User: The target is an AA1-like domain-containing protein from Podosporaceae.

Its sequence: MYRLIHIAPAFLLLTGTRATTHTVTINYGYWNLTIVGGASATGYRWQDTTASHSSSREQLTKCHWLYSPEFRNETLTCSDPSFSYEWGYNRNTITIQQTLPLEIDGKVQNVTLGGTADITLSYGGVNGRGFEGKTIVEAKKCCVGRGQGTSSLS

The starting 88-residue minibinder: MSVREELSAELEEVLRLIAAFDPSEDASEERQRILERAQPLLDRLLRAGMVESLERLYAAFAAVGSDEDFRQMANKIYWNVGDLRRRQ

The predicted pose of the binder on its target:
């Protein structure tokens, strides 16, 4: 009986310590992203973005981007001000950032999330000068950098 | 030879292929070949900031506007040139 007491405590401690430190991964979810754009013959350009995070699929973030050639200015308006996106070169990638309430360790916390994904655009769109695309962007805990929601500014 | 000189040479070759392109019934292999060369050229021209070269490539694809794939490529270039000009 004495051997079981010695083995059990040491084995349980070593096993628990090794397993816990290497396998904990927080799932920050993902975004479903849809973006469409268009241009007029006079040079106006627009982009409409719809995004939903997997933690709250019915809560859509919507953005409208507009470029006005007359004043050479851009405006971006998002329903969630913490949401931003940026195009990569050749519009082959898109980067998202958003602050969301997530449950972590049984407590709801505001977490800033970011992610980058490949996206393939179909060009031609609604009025022949448009584009459309969809992608899934996996989320990670906040990254600081060029994750602005106004890709038109960059 | 510099990177810009290499890109200008590839651009001239792609422009020549587009100008010779006949959108006839049996053109699918030539269309694919042109588009496959144009994709990496577009990416490299964008990274190099070569706006005038990009506008020439746009105009070449847009001139064959009866071809749907060339029109889509022209639209792709249109949006990317806009992004580049706004960043500059």
């Amino acid at each position: 009986m004495y051997r079981l007491i010695h083995i059990a405590p040491a084995f349980l401690l070593l096993t628990g310590t090794r397993a816990t430190t290497h396998t904990v991964t927080i799932n920050y979810g993902y975004w479903n992203l849809t973006i469409v754009g268009g241009a007029s013959a006079t040079g106006y350009r627009w982009q409409d973005t719809t995004a939903s995070h997997s933690s709250s699929r019915e809560q859509l973030t919507k953005c409208h981007w507009l470029y006005s050639p007359e004043f050479r200015n851009e405006t971006l308006t998002c329903s969630d001000p913490s949401f931003s996106y940026e195009w990569g070169y050749n519009r082959n990638t898109i980067t998202i950032q958003q602050t969301l309430p997530l449950e972590i360790d049984g407590k709801v916390q505001n977490v800033t999330l970011g992610g980058t994904a490949d996206i393939t655009l179909s060009y031609g769109g609604v009025n022949g000068r448009g584009f459309e695309g969809k992608t899934i962007v996996e989320a990670k805990k906040c990254c600081v950098g060029r994750g602005q929601g106004t890709s038109s500014l960059s | 030879m510099s990177v810009r000189e290499e890109l200008s040479a590839e651009l001239e070759e792609v422009l020549r292929l587009i100008a010779a392109f006949d959108p006839s019934e049996d053109a699918s292999e030539e269309r694919q070949r042109i588009l496959e060369r144009a994709q990496p050229l577009l990416d490299r021209l964008l990274r190099a900031g070569m706006v005038e070269s990009l506008e020439r490539l746009y105009a070449a694809f847009a001139a064959v506007g009866s071809d749907e794939d060339f029109r889509q490529m022209a639209n792709k270039i249109y949006w990317n040139v806009g992004d580049l000009r706004r960043r500059q």

Where do they meet?

Model: The site spans target strands carrying R45, W65, Y67 and F131 and loops carrying N90, R91, Y123 and R129. The binder's fourth helix makes most contacts, while its second reaches the N90 loop. All structures and outcomes here come from computation, not measurement.

User: The first mutant is N75→L/Y78→I/W79→V, in the fourth helix. N75 hydrogen-bonds to the target's G128 backbone and Y78 to its R45, while W79 lies among target residues including G38, Y123 and F131. What happens?

Model: The modelled interface deteriorates sharply, and no reliable binding arrangement emerges. Losing the broad tryptophan ring is a plausible cause, but the mutations' effects cannot be separated.

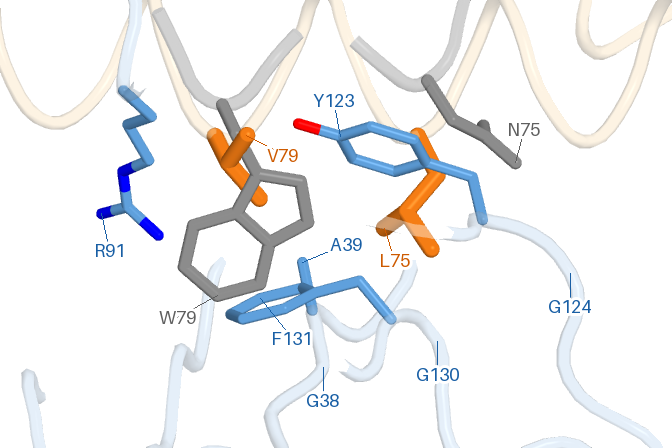
W79→V and N75→L near target G38, Y123 and F131, with old side chains gray, new ones orange and target residues blue. The close-ups each come from a single predicted structure, whose polar contacts are dashed; only those that persist from model to model count as bonds in the text.

User: What about K76→Y? The lysine rests against target Y123.

Model: This is expected to hurt. Tyrosine still meets Y123, but binder N80 loses a hydrogen bond to target N90, so the ring may disturb its neighbors.

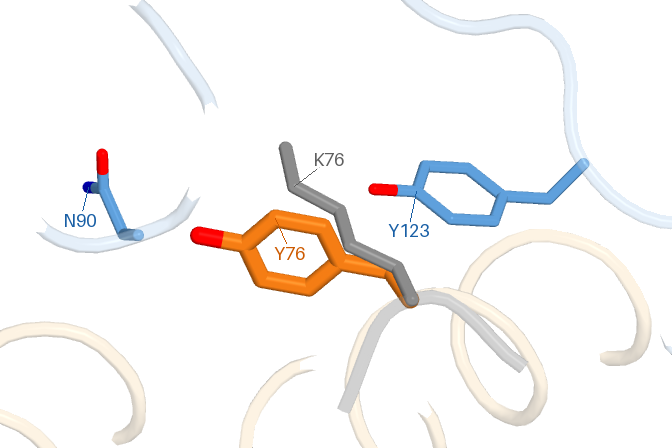
K76→Y beside target N90 and Y123.

User: And D83→E, in the same helix? The aspartate forms a salt bridge with target R91.

Model: It is a predicted loss. Glutamate touches target W87 instead, and the same N80 hydrogen bond disappears. The extra carbon probably misaligns the charge with R91.

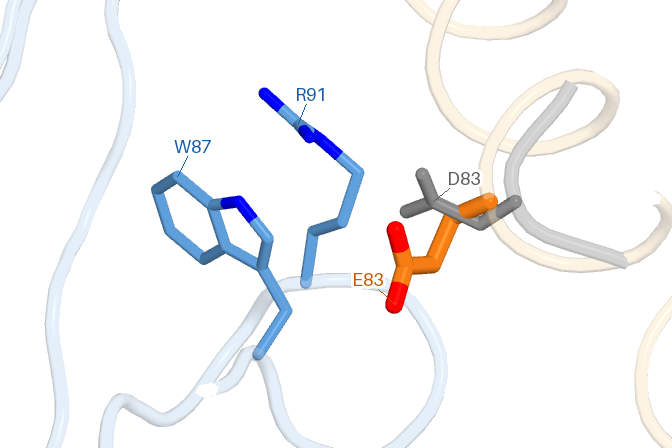
D83→E with target W87 and R91.

User: N75 touches target Y123 and R129, besides bonding to G128. How does N75→M fare?

Model: The prediction is essentially unchanged, so the starting design stays. Methionine keeps only the Y123 contact, where nonpolar packing may offset the missing hydrogen bond.

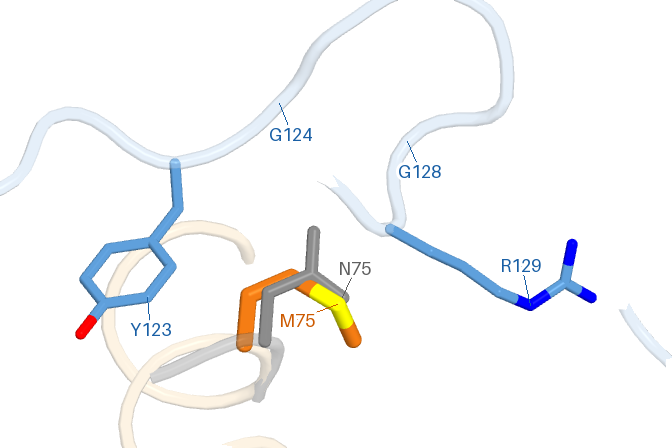
N75→M near target Y123, G128 and R129.

User: Back at the lysine against target Y123, what does K76→T do?

Model: It is predicted to destabilize the complex greatly. Threonine hardly reaches target Y123 or N90. Although hydrogen bonds appear elsewhere, a short, branched side chain seems a poor substitute for lysine's long, helix-friendly one.

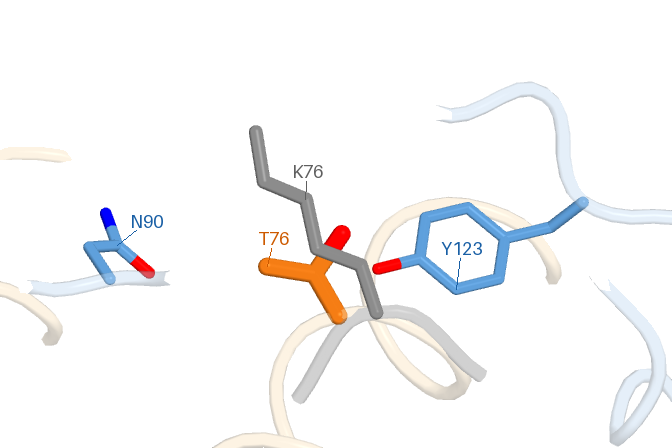
K76→T beside target N90 and Y123.

User: What if N75→R replaces the asparagine bonded to target G128?

Model: The modelled interface deteriorates. Arginine keeps that bond and lies along target Y123, G124 and G128, but its positive charge may be unwelcome near target R129.

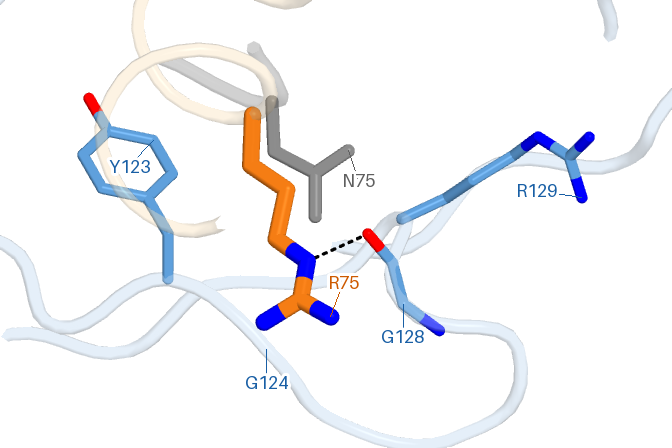
N75→R with target Y123, G124, G128 and R129.

User: In the second helix, L46 leans on target N90. What about L46→H?

Model: That is expected to hurt. Histidine contacts target Y89 instead, and binder W79 loses touch with target Q47. Despite new hydrogen bonds elsewhere, the polar ring probably fits this loop less well than leucine.

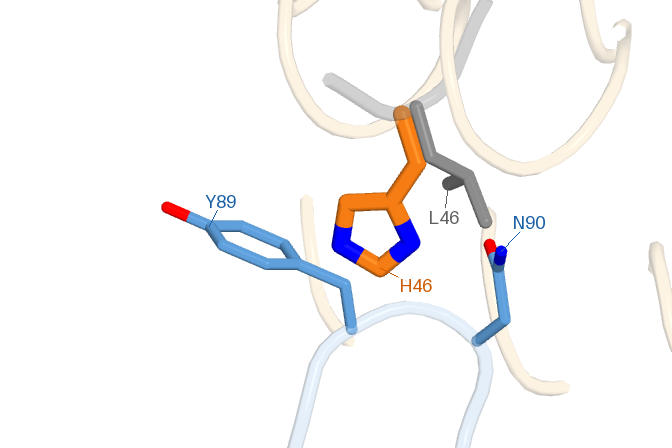
L46→H beside target Y89 and N90.

User: Next is L42→E/N75→A/K76→N. Second-helix L42 touches target N90, and the other two touch target Y123.

Model: Together they give a predicted loss. E42 only grazes N90, A75 retains just Y123, and N76 hydrogen-bonds to that tyrosine. Reduced packing may be responsible, though no single mutation can be blamed.

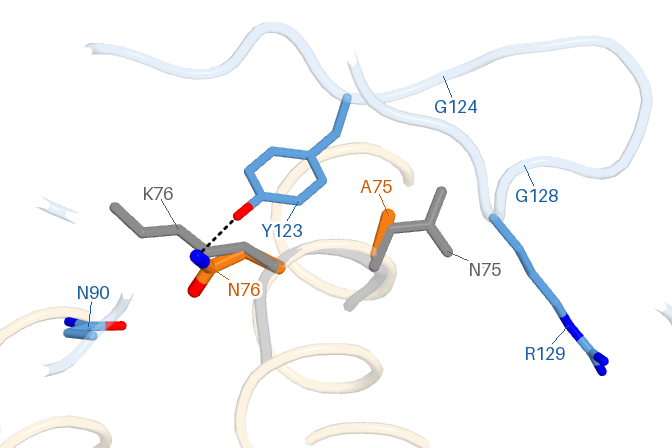
N75→A and K76→N near target N90, Y123 and R129.

User: And N75→K, where asparagine meets target Y123, G128 and R129?

Model: Lysine is predicted to destabilize the complex. Like arginine, it keeps the G128 bond but loses contact with R129, again suggesting that positive charge is unsuitable here.

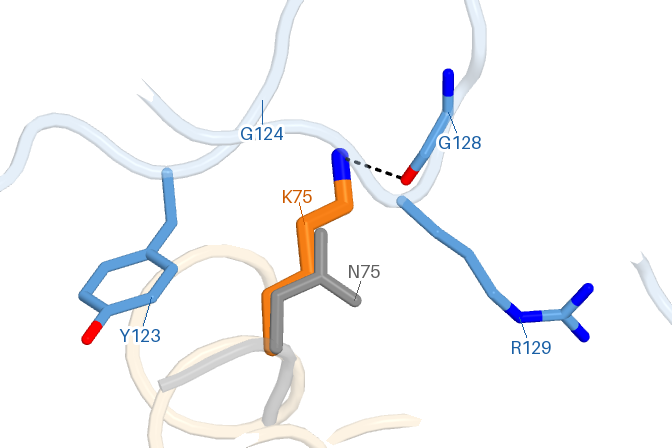
N75→K near target Y123, G128 and R129.

User: How does D83→L do, replacing the aspartate paired with target R91?

Model: The modelled interface improves, making this the best design so far. Leucine nestles against target Y89, R91 and S154. Binder R47 gains a hydrogen bond to Y89, and the backbone of binder W79 gains one to R91. Packing around the arginine apparently outweighs the salt bridge. L83 is carried forward.

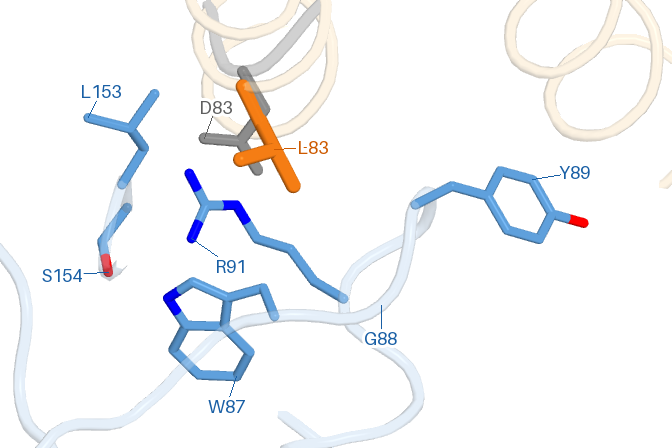
D83→L among target Y89, R91 and S154.

User: In that design, N80 sits against target N90 and R91. What does N80→L do?

Model: It brings a large predicted loss, with no dependable placement of the binder. This polar stretch of loop may need a small, polar partner.

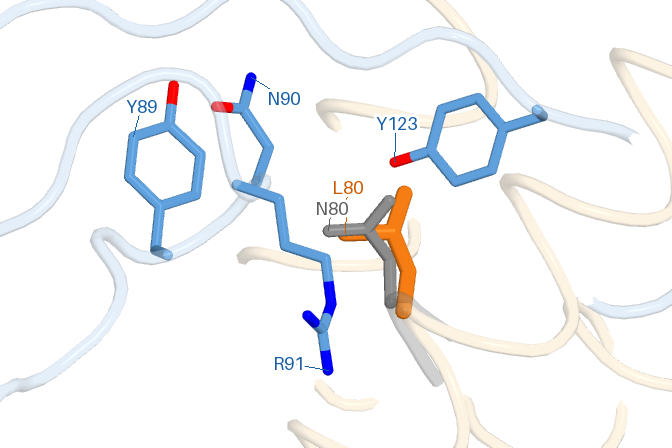
N80→L near target Y89, N90 and R91.

User: Consider N80→Q/R86→E/R87→H. N80 meets that same loop, while binder R86 and R87 form salt bridges with target E74 and E86, respectively.

Model: This is expected to hurt badly, and the binder's position becomes uncertain. Removing both arginines from acidic partners could explain it, but the glutamine may also contribute.

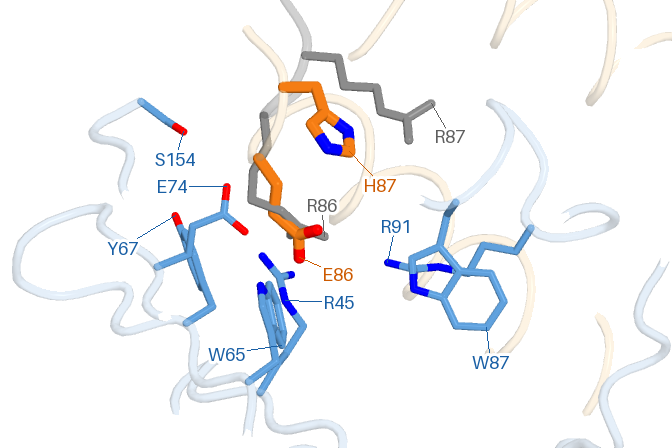
R86→E and R87→H near target W65, Y67, E74 and W87.

User: What about N75→I? The asparagine now bonds to the target backbone at G128 and G130, and touches target Y123 and R129.

Model: It is a predicted gain, and I75 joins L83 in the best design so far. Isoleucine gives up those hydrogen bonds but keeps both packing contacts, while binder R71 bonds to G128. A compact nonpolar group probably suits the tyrosine ring and the carbon chain of R129.

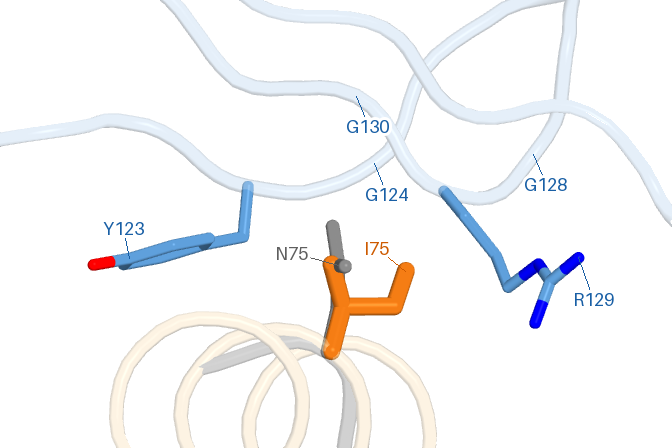
N75→I with target Y123, G128, R129 and G130.

User: Q72, a helical turn earlier, also touches target Y123. How does Q72→E fare?

Model: The modelled interface deteriorates severely. Glutamate still touches Y123, so the contacts do not explain the result.

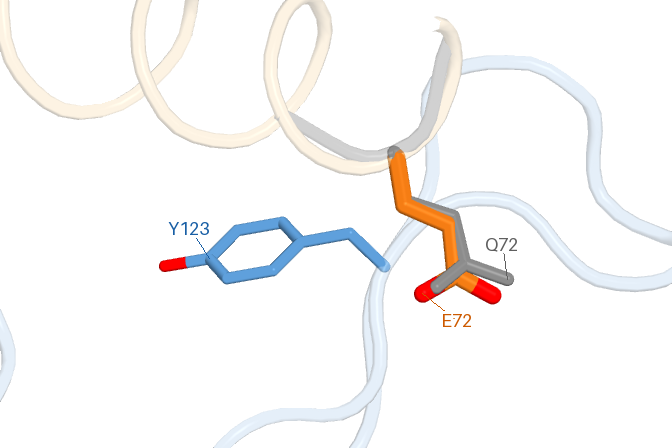
Q72→E beside target Y123.

User: And L46→D? The leucine now contacts both target Y89 and N90.

Model: It is predicted to destabilize the complex strongly. Aspartate retains only N90, and binder N80 gains a hydrogen bond there but loses contact with target R91. As with histidine, a polar replacement seems unable to match leucine's packing.

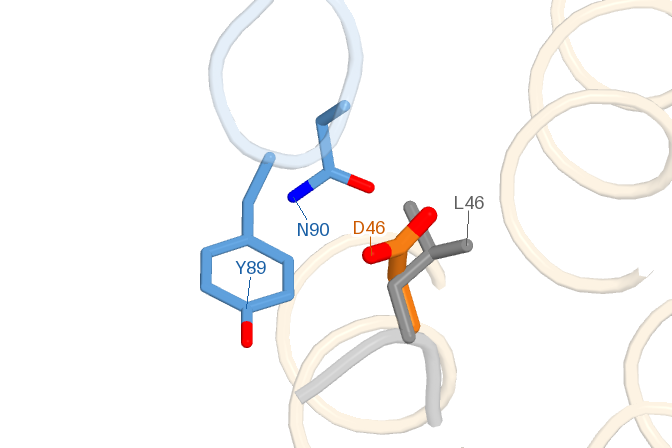
L46→D beside target Y89 and N90.

User: What happens with R71→G/Q72→E/Y78→D? R71 bonds to target G128, Q72 touches target Y123, and Y78 lies against target A39, R45 and R129, hydrogen-bonding to R45.

Model: The combination is predicted to stabilize the complex, and all three enter the best design so far. G71 makes no lasting target contact, E72 stays against Y123, and D78 forms a salt bridge with R45. That pairing, or less positive charge near the target's arginines, may help, but neither is isolated. Since Q72→E alone is a large predicted loss, its companions apparently outweigh or alter its effect.

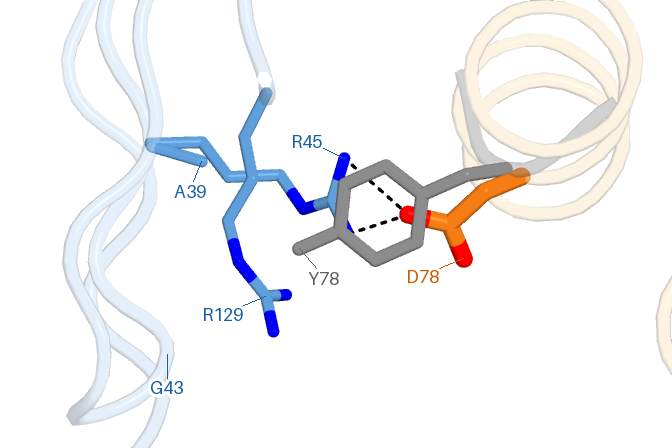
Y78→D near target A39, R45 and R129.

User: How about R86→F? The arginine rests on target W65 and Y67, pairs with target E74 and bonds to the target's S154 backbone, close to its positively charged R91.

Model: The predicted loss is large. Phenylalanine keeps the aromatic contacts and reaches target R45, but forms neither the salt bridge nor the hydrogen bond. Those polar links probably matter more than relieving repulsion from R91.

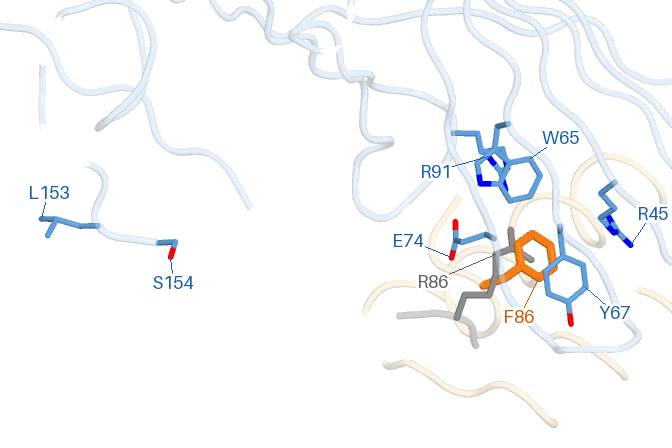
R86→F among target R45, W65, Y67, E74 and S154.

User: Which design is best overall?

Model: It carries R71→G/Q72→E/N75→I/Y78→D/D83→L, and its confidently modelled interface improves greatly on the start.

Its sequence: MSVREELSAELEEVLRLIAAFDPSEDASEERQRILERAQPLLDRLLRAGMVESLERLYAAFAAVGSDEDFGEMAIKIDWNVGLLRRRQ

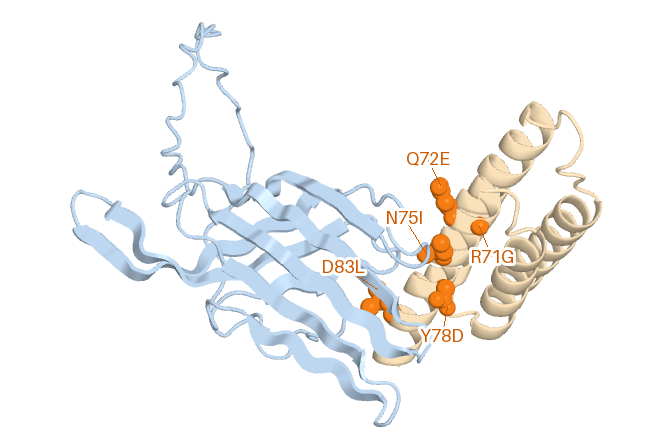
The final complex, with the target pale blue, the binder pale orange and side chains that differ from the start as orange spheres.

User: What does this target want from a binder?

Model: The predictions favor a helix centered on W79, whose ring spans target G38, R45, W65, Y123 and F131, although it is never mutated alone. Around it, they favor nonpolar I75 and long K76 against target Y123, small polar N80 against target N90 and R91, and leucine at 83 beside R91. From the second helix, L46 covers target Y89 and N90, supported by hydrogen bonds from binder D43 and R47.

The favored design also pairs charges: binder D78 with target R45, binder R86 with target E74, and binder R87 with target E86. The support for D78 comes only together with G71 and E72.

On the binder, the predictions argue against positive charge at 75, threonine or tyrosine at 76, histidine or aspartate at 46, leucine at 80, glutamate at 83, phenylalanine at 86, and Q72→E on its own.